# Reading a Nanobody Interface on a Single-Stranded DNA-Binding Protein

The target is a single-stranded DNA-binding protein from Nocardioidaceae, possibly one domain of it. Proteins of this family coat and protect exposed single-stranded DNA. The binder is a nanobody, with residues numbered sequentially along the chain. Every structure and every outcome below is a computed prediction; nothing here has been measured.

Target sequence: MPIIICFEGRLATEPELIKTPNTDTSVCEAVVMVNHRKKAGEEWVDADATRYEIKAWKRRAEALAARTIGDSIVVIGHVETTSWETDNGTKRYRDTVVVDAIGQTLTT

Starting nanobody: QVQLQESGGGLVQAGGSLRLSCAASGNTISTLEMGWYRQAPGKEREFVAGIIGSYTKYADSVKGRFTISRDNAKNTVYLQMNSLKPEDTAVYYCAAERAVSGEQYWGQGTQVTVSS

Backbone model:
Amino acid sequence: MPIIICFEGRLATEPELIKTPNTDTSVCEAVVMVNHRKKAGEEWVDADATRYEIKAWKRRAEALAARTIGDSIVVIGHVETTSWETDNGTKRYRDTVVVDAIGQTLTT
Amino acid sequence: QVQLQESGGGLVQAGGSLRLSCAASGNTISTLEMGWYRQAPGKEREFVAGIIGSYTKYADSVKGRFTISRDNAKNTVYLQMNSLKPEDTAVYYCAAERAVSGEQYWGQGTQVTVSS
Repeated sequence: MPIIICFEGRLATEPELIKTPNTDTSVCEAVVMVNHRKKAGEEWVDADATRYEIKAWKRRAEALAARTIGDSIVVIGHVETTSWETDNGTKRYRDTVVVDAIGQTLTT
Repeated sequence: QVQLQESGGGLVQAGGSLRLSCAASGNTISTLEMGWYRQAPGKEREFVAGIIGSYTKYADSVKGRFTISRDNAKNTVYLQMNSLKPEDTAVYYCAAERAVSGEQYWGQGTQVTVSS
């Protein structure tokens, strides 16, 4: 069962477009930061941002690559985990949000 | 294959200031997370400051004294170090990380020595 995630955030890195050597498939990677605000008395203040690593394939990769740092986007995706063992036998994990749908935020 | 070159280290009196620079080549820093780490003799390398886009993060030990910044046009990251203390003495390393792959790149380091 996939873990489905949806969020609106800003690109914190310039999207990097890469072509796979074997299949010549486009992949694009970037970091998206989701800002949060919270009410403190009668004022709204910033809370810590949430960081997502995103990856997009094929046409979605080319769409993401056309964006630039600071752009506001909406992402619908699923979480993929890669794992490996260190030399000591400890298992490590890395989670990435694979884009299923991506859009430009209309209210930017 | 990002190459990072630190500069600006040296000897400074306690309470003084230094500005470290990290010039990057082989890739634009706008695609990367950039940061500074330090390692004192006999200790593990520790995080000092990081920057991604407009977001910055600092180790508690340096908050309010150190400022990380970037100049994308010069492909350079800076660490402004104010109110230096003897415990800030270390080799300071510039680091870069690619977003999803997590591939890391390190500079050779620059020595900062704070005398009392």

The site mixes charge with small greasy patches. On the target, R10, R51, K55 and R94 are basic, E14, E16, E29 and E53 are acidic, and A12, A30, V31 and M33 offer nonpolar surface.

In the starting model, the nanobody's CDR1 lies near the target's E14, with E33 in a salt bridge to R51. In CDR2, I52 rests against A12, T13 and V31, G53 pairs backbone to backbone with A12, and Y55 covers M33, N35 and A49. In CDR3, E97 pairs with R94 and R98 with E16, while A99 and V100 fill the space between.

Each mutant below is compared with the incumbent, the best design so far. Try to guess each outcome from the heading before reading on.

## V100L and Q104L

The mutant with changes V100L and Q104L is expected to be a weaker binder than the starting design, which stays the incumbent. The nanobody's V100 touches the target's E29, E53 and T96, and its backbone hydrogen-bonds to R94; Q104 has no steady partner. The mutant's placement is too uncertain to read new contacts. Leucine's extra bulk at 100 may fit poorly, but the two changes are not separated.

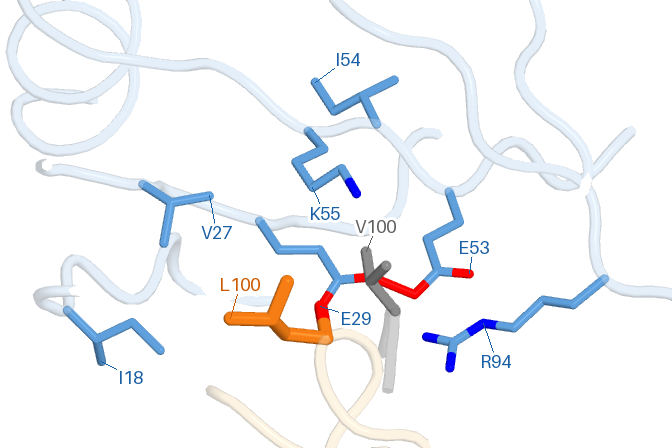
Close-up of V100L, with the old side chain in gray, the new one in orange and target residues including E29, E53 and R94 in blue. Each close-up shows one of several predicted models, with close polar atoms joined by dashes; the text follows the consensus of the predictions, so the two can differ.

## S101V and G102S

Together, S101V and G102S are computed to be unfavorable, so the incumbent is unchanged. Both nanobody residues sit at the edge of the contact, S101 grazing the target's E29 and R94, and G102 only R94. The model gives no reliable placement for the mutant. With so little contact to lose, the contacts do not explain the drop, nor which change is responsible.

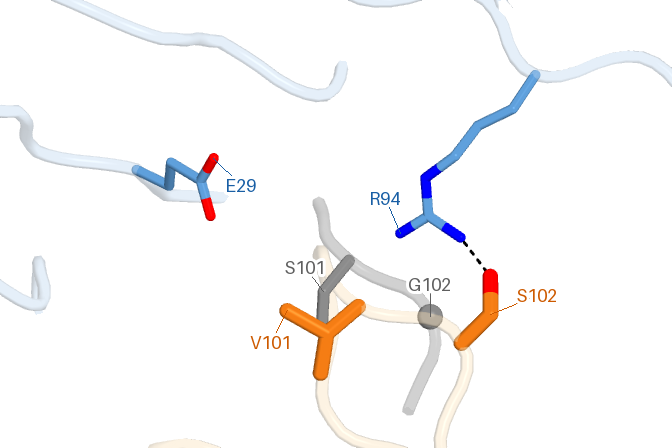
Close-up of S101V and G102S beside the target's E29 and R94.

## Y55K

Y55K is predicted to be harmful, and the incumbent holds. The nanobody's Y55 lies against the target's M33, N35 and A49 and hydrogen-bonds to N35. No dependable pose emerges for K55. A likely reason is that lysine swaps an aromatic ring for a flexible, charged chain, a poorer match for nonpolar neighbors such as M33.

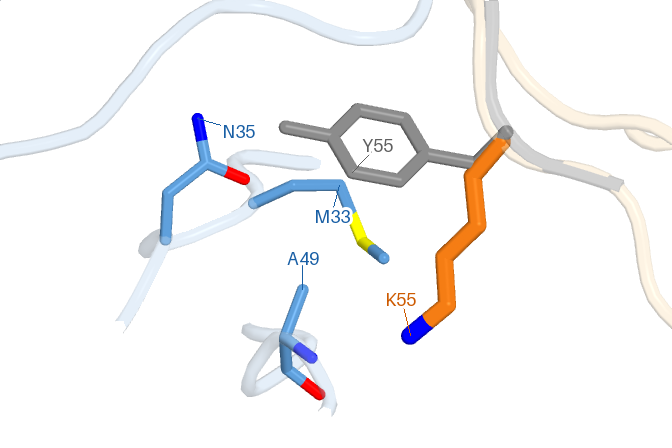
Close-up of Y55K, laid onto the earlier design's pose, with the target's M33, N35 and A49.

## Y55W

At the same position, Y55W is expected to be a stronger binder, and this mutant becomes the incumbent. The nanobody's W55 keeps the hydrogen bond to the target's N35 and still covers M33. It gives up A49 but reaches R10 and A12, while the neighboring I52 now touches M33 too. The larger aromatic surface, still with a polar group, probably suits this patch. W55 is carried forward.

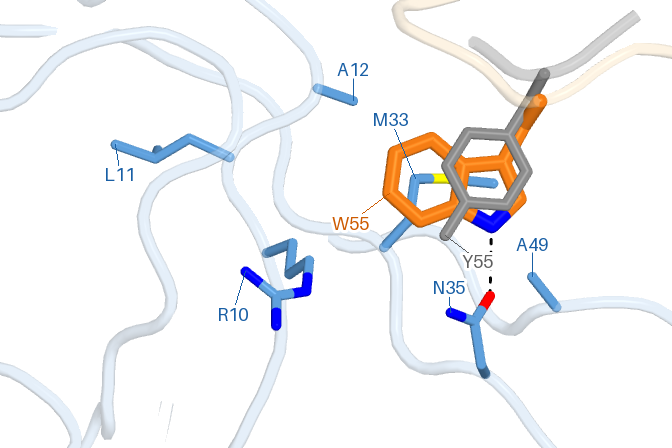
Close-up of Y55W with target residues including R10, A12, M33 and N35.

## I52L and V100D

The mutant combining I52L and V100D is computed to be strongly unfavorable, leaving the W55 design as the incumbent. Before the changes, the nanobody's I52 rests on the target's A12, T13, V31 and M33. V100 packs against E29 and T96, with backbone hydrogen bonds to E53 and R94. The mutant has no trustworthy pose. Aspartate's negative charge near E29 and E53 is a plausible problem, though the I52L change may share the blame.

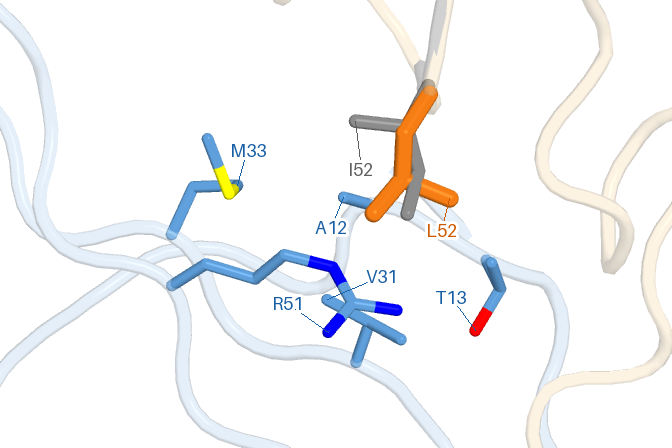
Close-up of I52L, laid onto the earlier design's pose, with target residues including A12, V31 and M33.

## T31S and W55F

With T31S and W55F together, the mutant is expected to be a much weaker binder, and the incumbent stays. In the incumbent, the nanobody's T31 packs on the target's E14, and W55 covers R10, A12, M33 and N35 while hydrogen-bonding to N35. The new arrangement cannot be modelled with confidence. Phenylalanine is aromatic but has no polar group to bond with N35, which may matter. The paired T31S change keeps that from being a clean test.

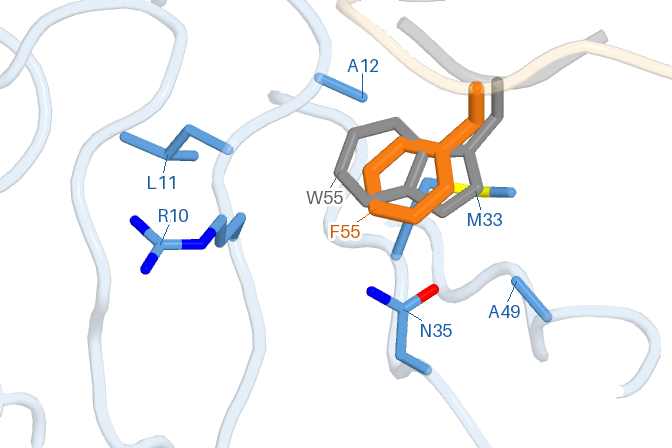
Close-up of W55F with target residues including R10, A12, M33 and N35.

## E97D

Shortening one acid to another, E97D, is predicted to be harmful; the incumbent is kept. The nanobody's E97 forms a salt bridge with the target's R94, despite having the like-charged E53 nearby. D97 finds no steady partner, and V100 loses its backbone hydrogen bond to E53 and its contact with T96. Since the charge is the same, the shorter side chain probably fails to reach R94.

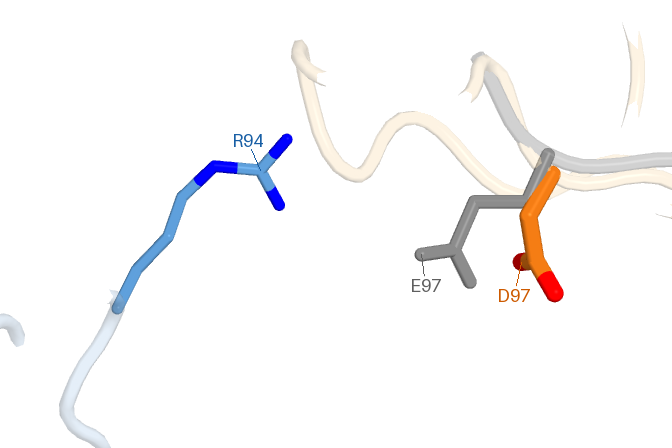
Close-up of E97D and the target's R94.

## W55T

W55T is computed to be highly unfavorable, so W55 remains in the incumbent. This single change removes the ring that covers the target's R10, A12, M33 and N35. The mutant settles into no reliable pose. Threonine keeps a polar group but is small and not aromatic, so it likely leaves much of this surface uncovered.

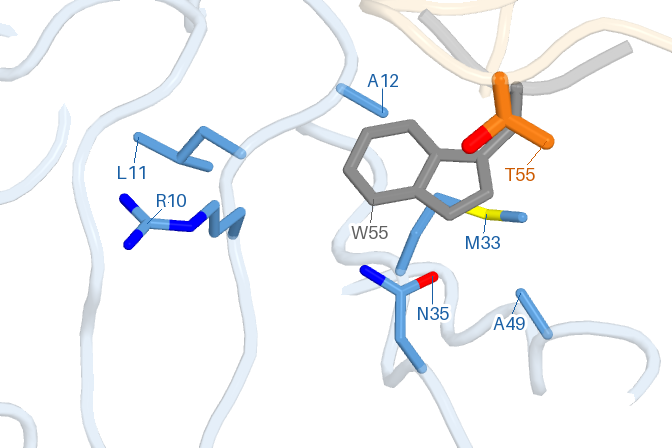
Close-up of W55T with target residues including R10, A12, M33 and N35.

## A99P

A99P is expected to be a far stronger binder, and the mutant becomes the incumbent, carrying both W55 and P99. The nanobody's A99 touches only the target's A30; P99 touches A30 and V31. Proline's larger nonpolar surface plausibly suits these two small, greasy residues. Even so, one added contact is modest beside so large a predicted gain, and the contacts may not tell the whole story.

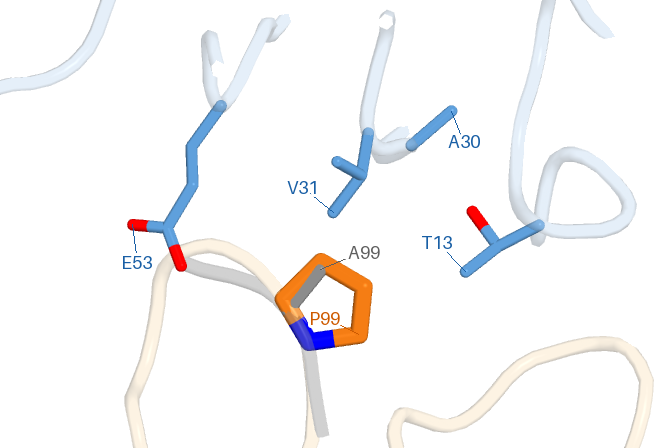
Close-up of A99P with the target's T13, A30, V31 and E53.

## S30L and T31L

Changing two neighbors in CDR1, S30L and T31L, is predicted to be helpful, and the mutant is the new incumbent. The nanobody's residue 30 keeps its backbone-to-backbone hydrogen bond with the target's E14. Residue 31 extends its contact from E14 alone to E14 and E16, and P99 now also touches T13. The bulkier side chain at 31 may add contact area, but the pair is tested together. L30 and L31 join W55 and P99.

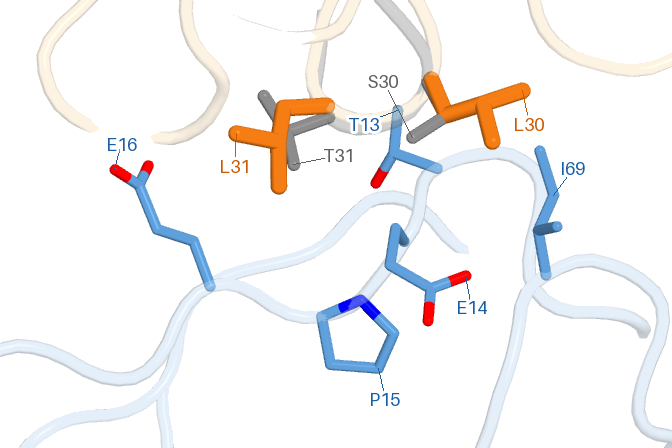
Close-up of S30L and T31L with target residues including T13, E14 and E16.

## L30K

L30K is predicted to be harmless: the mutant comes out about level with the incumbent, which is retained with L30. The nanobody's K30 keeps the backbone hydrogen bond to the target's E14 and also lays its side chain against that residue. Lysine's positive charge should suit acidic E14, yet no clear gain follows. Perhaps the shared backbone bond matters more here than the side chain.

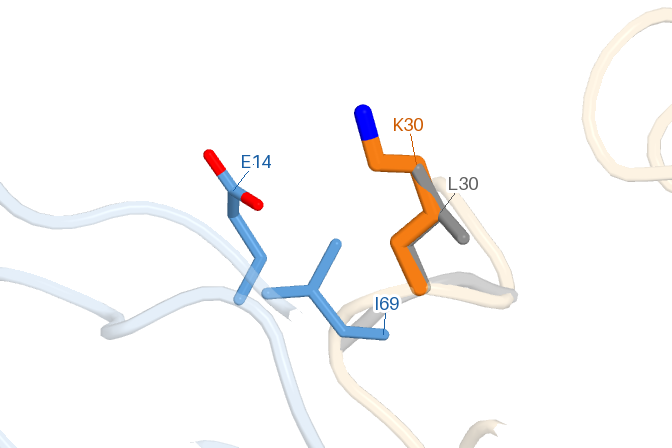
Close-up of L30K with the target's E14 and I69.

## P99W

P99W is expected to be a much weaker binder, and the incumbent keeps its proline. The nanobody's P99 sits against the target's T13, A30 and V31. The model cannot place the tryptophan mutant confidently. Tryptophan is nonpolar enough for this surface, so its much greater size is the likelier difficulty.

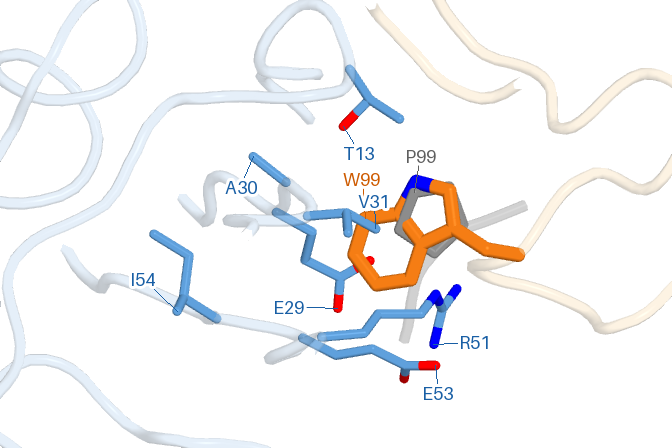
Close-up of P99W with target residues including T13, A30 and V31.

## R98L

The change R98L is computed to be severely unfavorable; the incumbent stands. The nanobody's R98 forms a salt bridge with the target's E16, and no believable pose is found once it is replaced. Leucine carries no charge, so it cannot form that salt bridge, a likely reason for the loss.

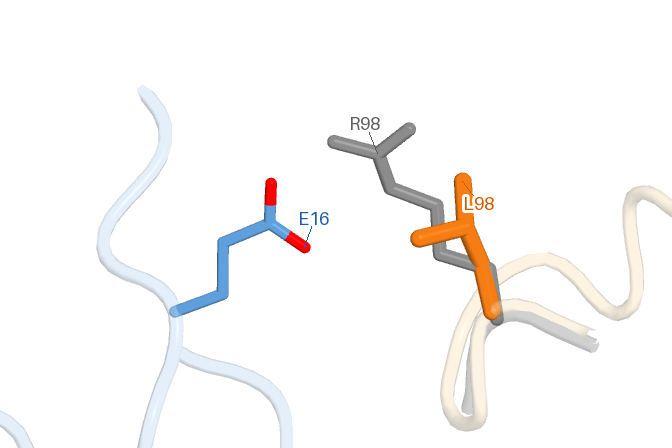
Close-up of R98L, laid onto the earlier design's pose, with the target's E16.

## G102S

Tested alone in the current incumbent, G102S is predicted to be very harmful, and G102 stays. On paper the contacts improve. The nanobody's G102 merely grazes the target's R94, whereas S102 packs on it and hydrogen-bonds to it, and V100 gains contact with E53. The contacts therefore do not explain the result. It is a useful warning that an added hydrogen bond need not mean a better predicted binder.

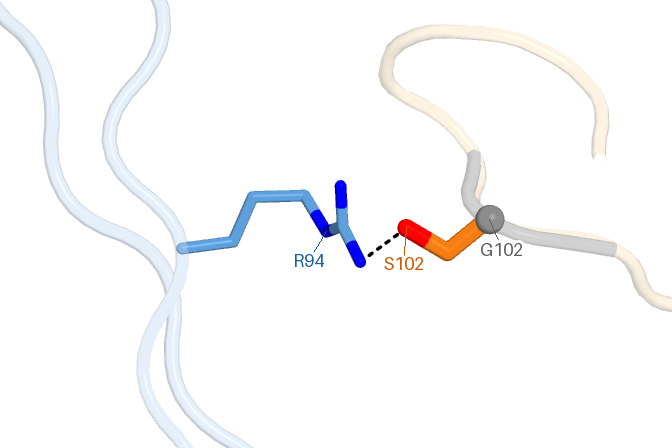
Close-up of G102S and the target's R94.

## I52D

I52D is expected to be a far weaker binder, so the incumbent is unchanged. The nanobody's I52 lies on the target's A12, T13 and V31, and D52 yields no confident arrangement. Placing a negative charge against mostly nonpolar surface is the probable fault.

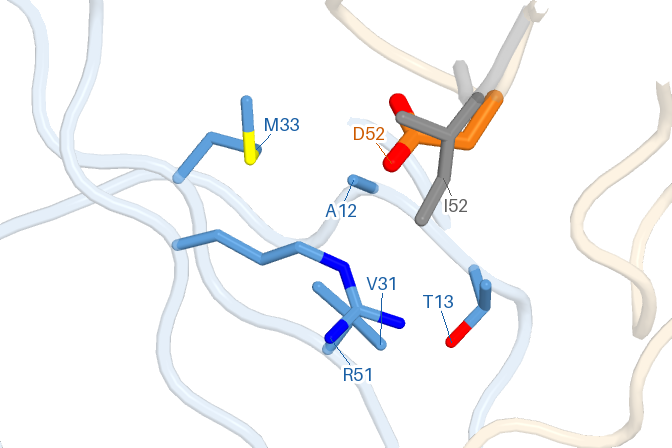
Close-up of I52D, laid onto the earlier design's pose, with target residues including A12, T13 and V31.

## P99R

P99R is computed to be very unfavorable, and P99 is retained in the incumbent. The proline's neighbors on the target are T13, A30 and V31; the arginine mutant has no pose worth interpreting. A long, charged side chain is likely a poor match for the small nonpolar surface of A30 and V31.

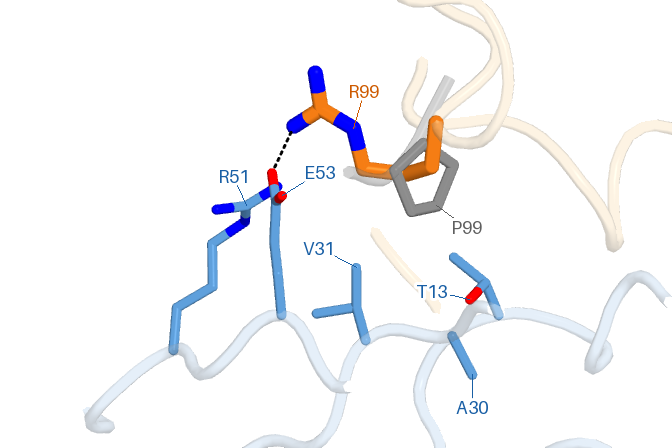
Close-up of P99R with target residues including T13, A30 and V31.

## N27T and P99T

Paired, N27T and P99T are predicted to be severely harmful, and neither enters the incumbent. The nanobody's N27 only skims the target's E16, and T27 has no steady contact. T99 keeps V31, adds E53 and a backbone hydrogen bond to R94, but loses T13 and A30. Elsewhere, W55 gains R10 and V100 gains E16, while E97 loses its salt bridge with R94 and V100 its backbone bond to E53. Threonine's greater polarity may suit A30 less well, though the changes are not separated.

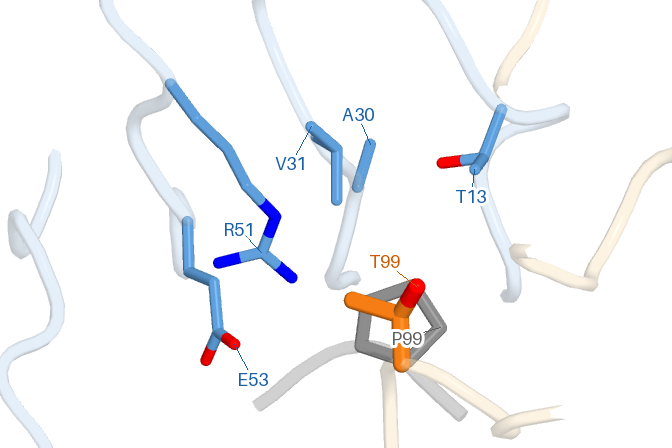
Close-up of P99T with target residues including T13, A30, V31 and E53.

## L30P and I52A

The mutant with L30P and I52A is expected to be a much weaker binder; the incumbent keeps L30 and I52. The nanobody's P30 still makes the backbone hydrogen bond to the target's E14. A52, however, touches only A12, where I52 also reached T13 and V31. E33 shifts to pack on V31 and R51, and comes close to like-charged E53. Alanine is probably too small to fill the space, but L30P may contribute.

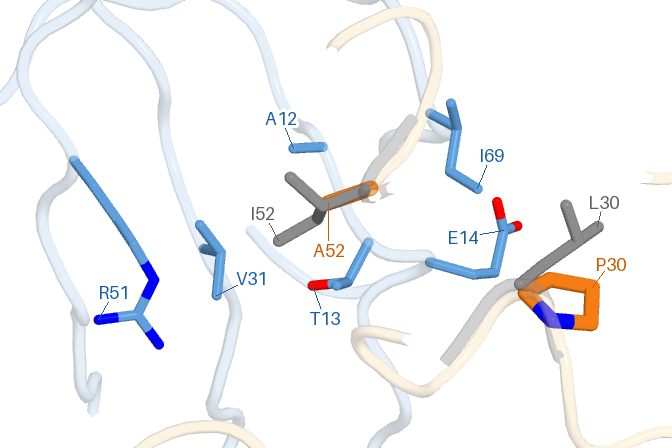
Close-up of L30P and I52A with target residues including A12, T13, E14 and V31.

## G102E

G102E is computed to be strongly unfavorable, and the incumbent is again unchanged. Where the nanobody's G102 grazes the target's R94, E102 packs on W84 instead, and E97 no longer sits close to E53. An acid might be expected to welcome basic R94, but no such pairing appears. These contacts alone do not account for the size of the drop.

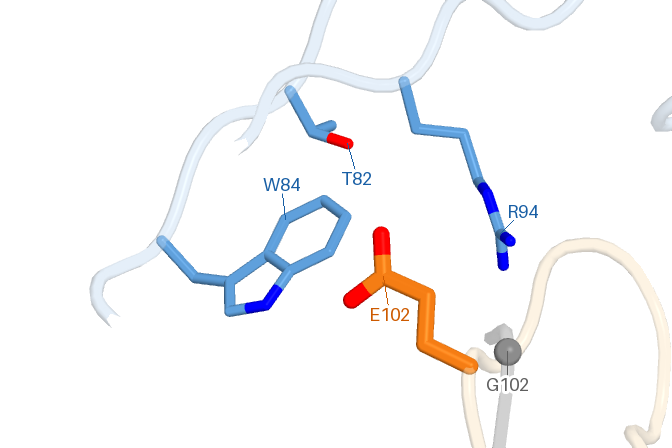
Close-up of G102E with the target's T82, W84 and R94.

## The best design overall

The last incumbent is the overall best. It carries S30L, T31L, Y55W and A99P, and is expected to be a far stronger binder than the starting nanobody, with a confidently modelled interface.

Final nanobody: QVQLQESGGGLVQAGGSLRLSCAASGNTILLLEMGWYRQAPGKEREFVAGIIGSWTKYADSVKGRFTISRDNAKNTVYLQMNSLKPEDTAVYYCAAERPVSGEQYWGQGTQVTVSS

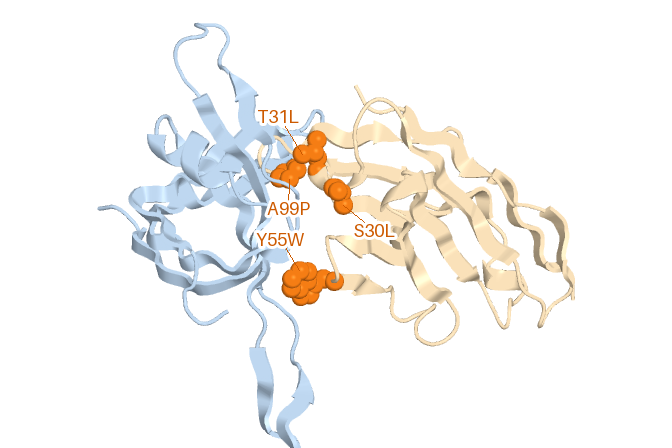
The whole final complex, with the target in pale blue, the binder in pale orange and the side chains that differ from the start as orange spheres.

## What this target wants from a binder

The predictions favor a broad aromatic side chain with a polar group at nanobody position 55, over the target's M33 and N35. Tryptophan does better than tyrosine, while lysine and threonine do worse. Phenylalanine also fares badly, though only alongside T31S.

At position 99, they favor a compact nonpolar residue against the target's A30 and V31. Proline beats alanine by a wide margin. Tryptophan and arginine both fail there, as does threonine when paired with N27T. Position 52 seems to want isoleucine over A12, T13 and V31: aspartate is clearly disfavored, while leucine and alanine are tested only in company.

The charged pairs deserve protection. Glutamate at 97 appears to have the right length for the target's R94, since aspartate loses that contact. Arginine at 98 answers E16, and uncharged leucine is no substitute. E33, opposite R51, is never varied, so its importance is only suggested by the model.

In CDR1, leucines at 30 and 31 help as a pair. Lysine serves about as well as leucine at 30, so leucine is not essential there; whether 31 supplies most of the gain remains open.

Finally, the predictions favor leaving glycine at 102. Serine and glutamate each cost a great deal there, for reasons the contacts do not reveal. V100 is also best left alone for now, although both changes tried there came with a partner.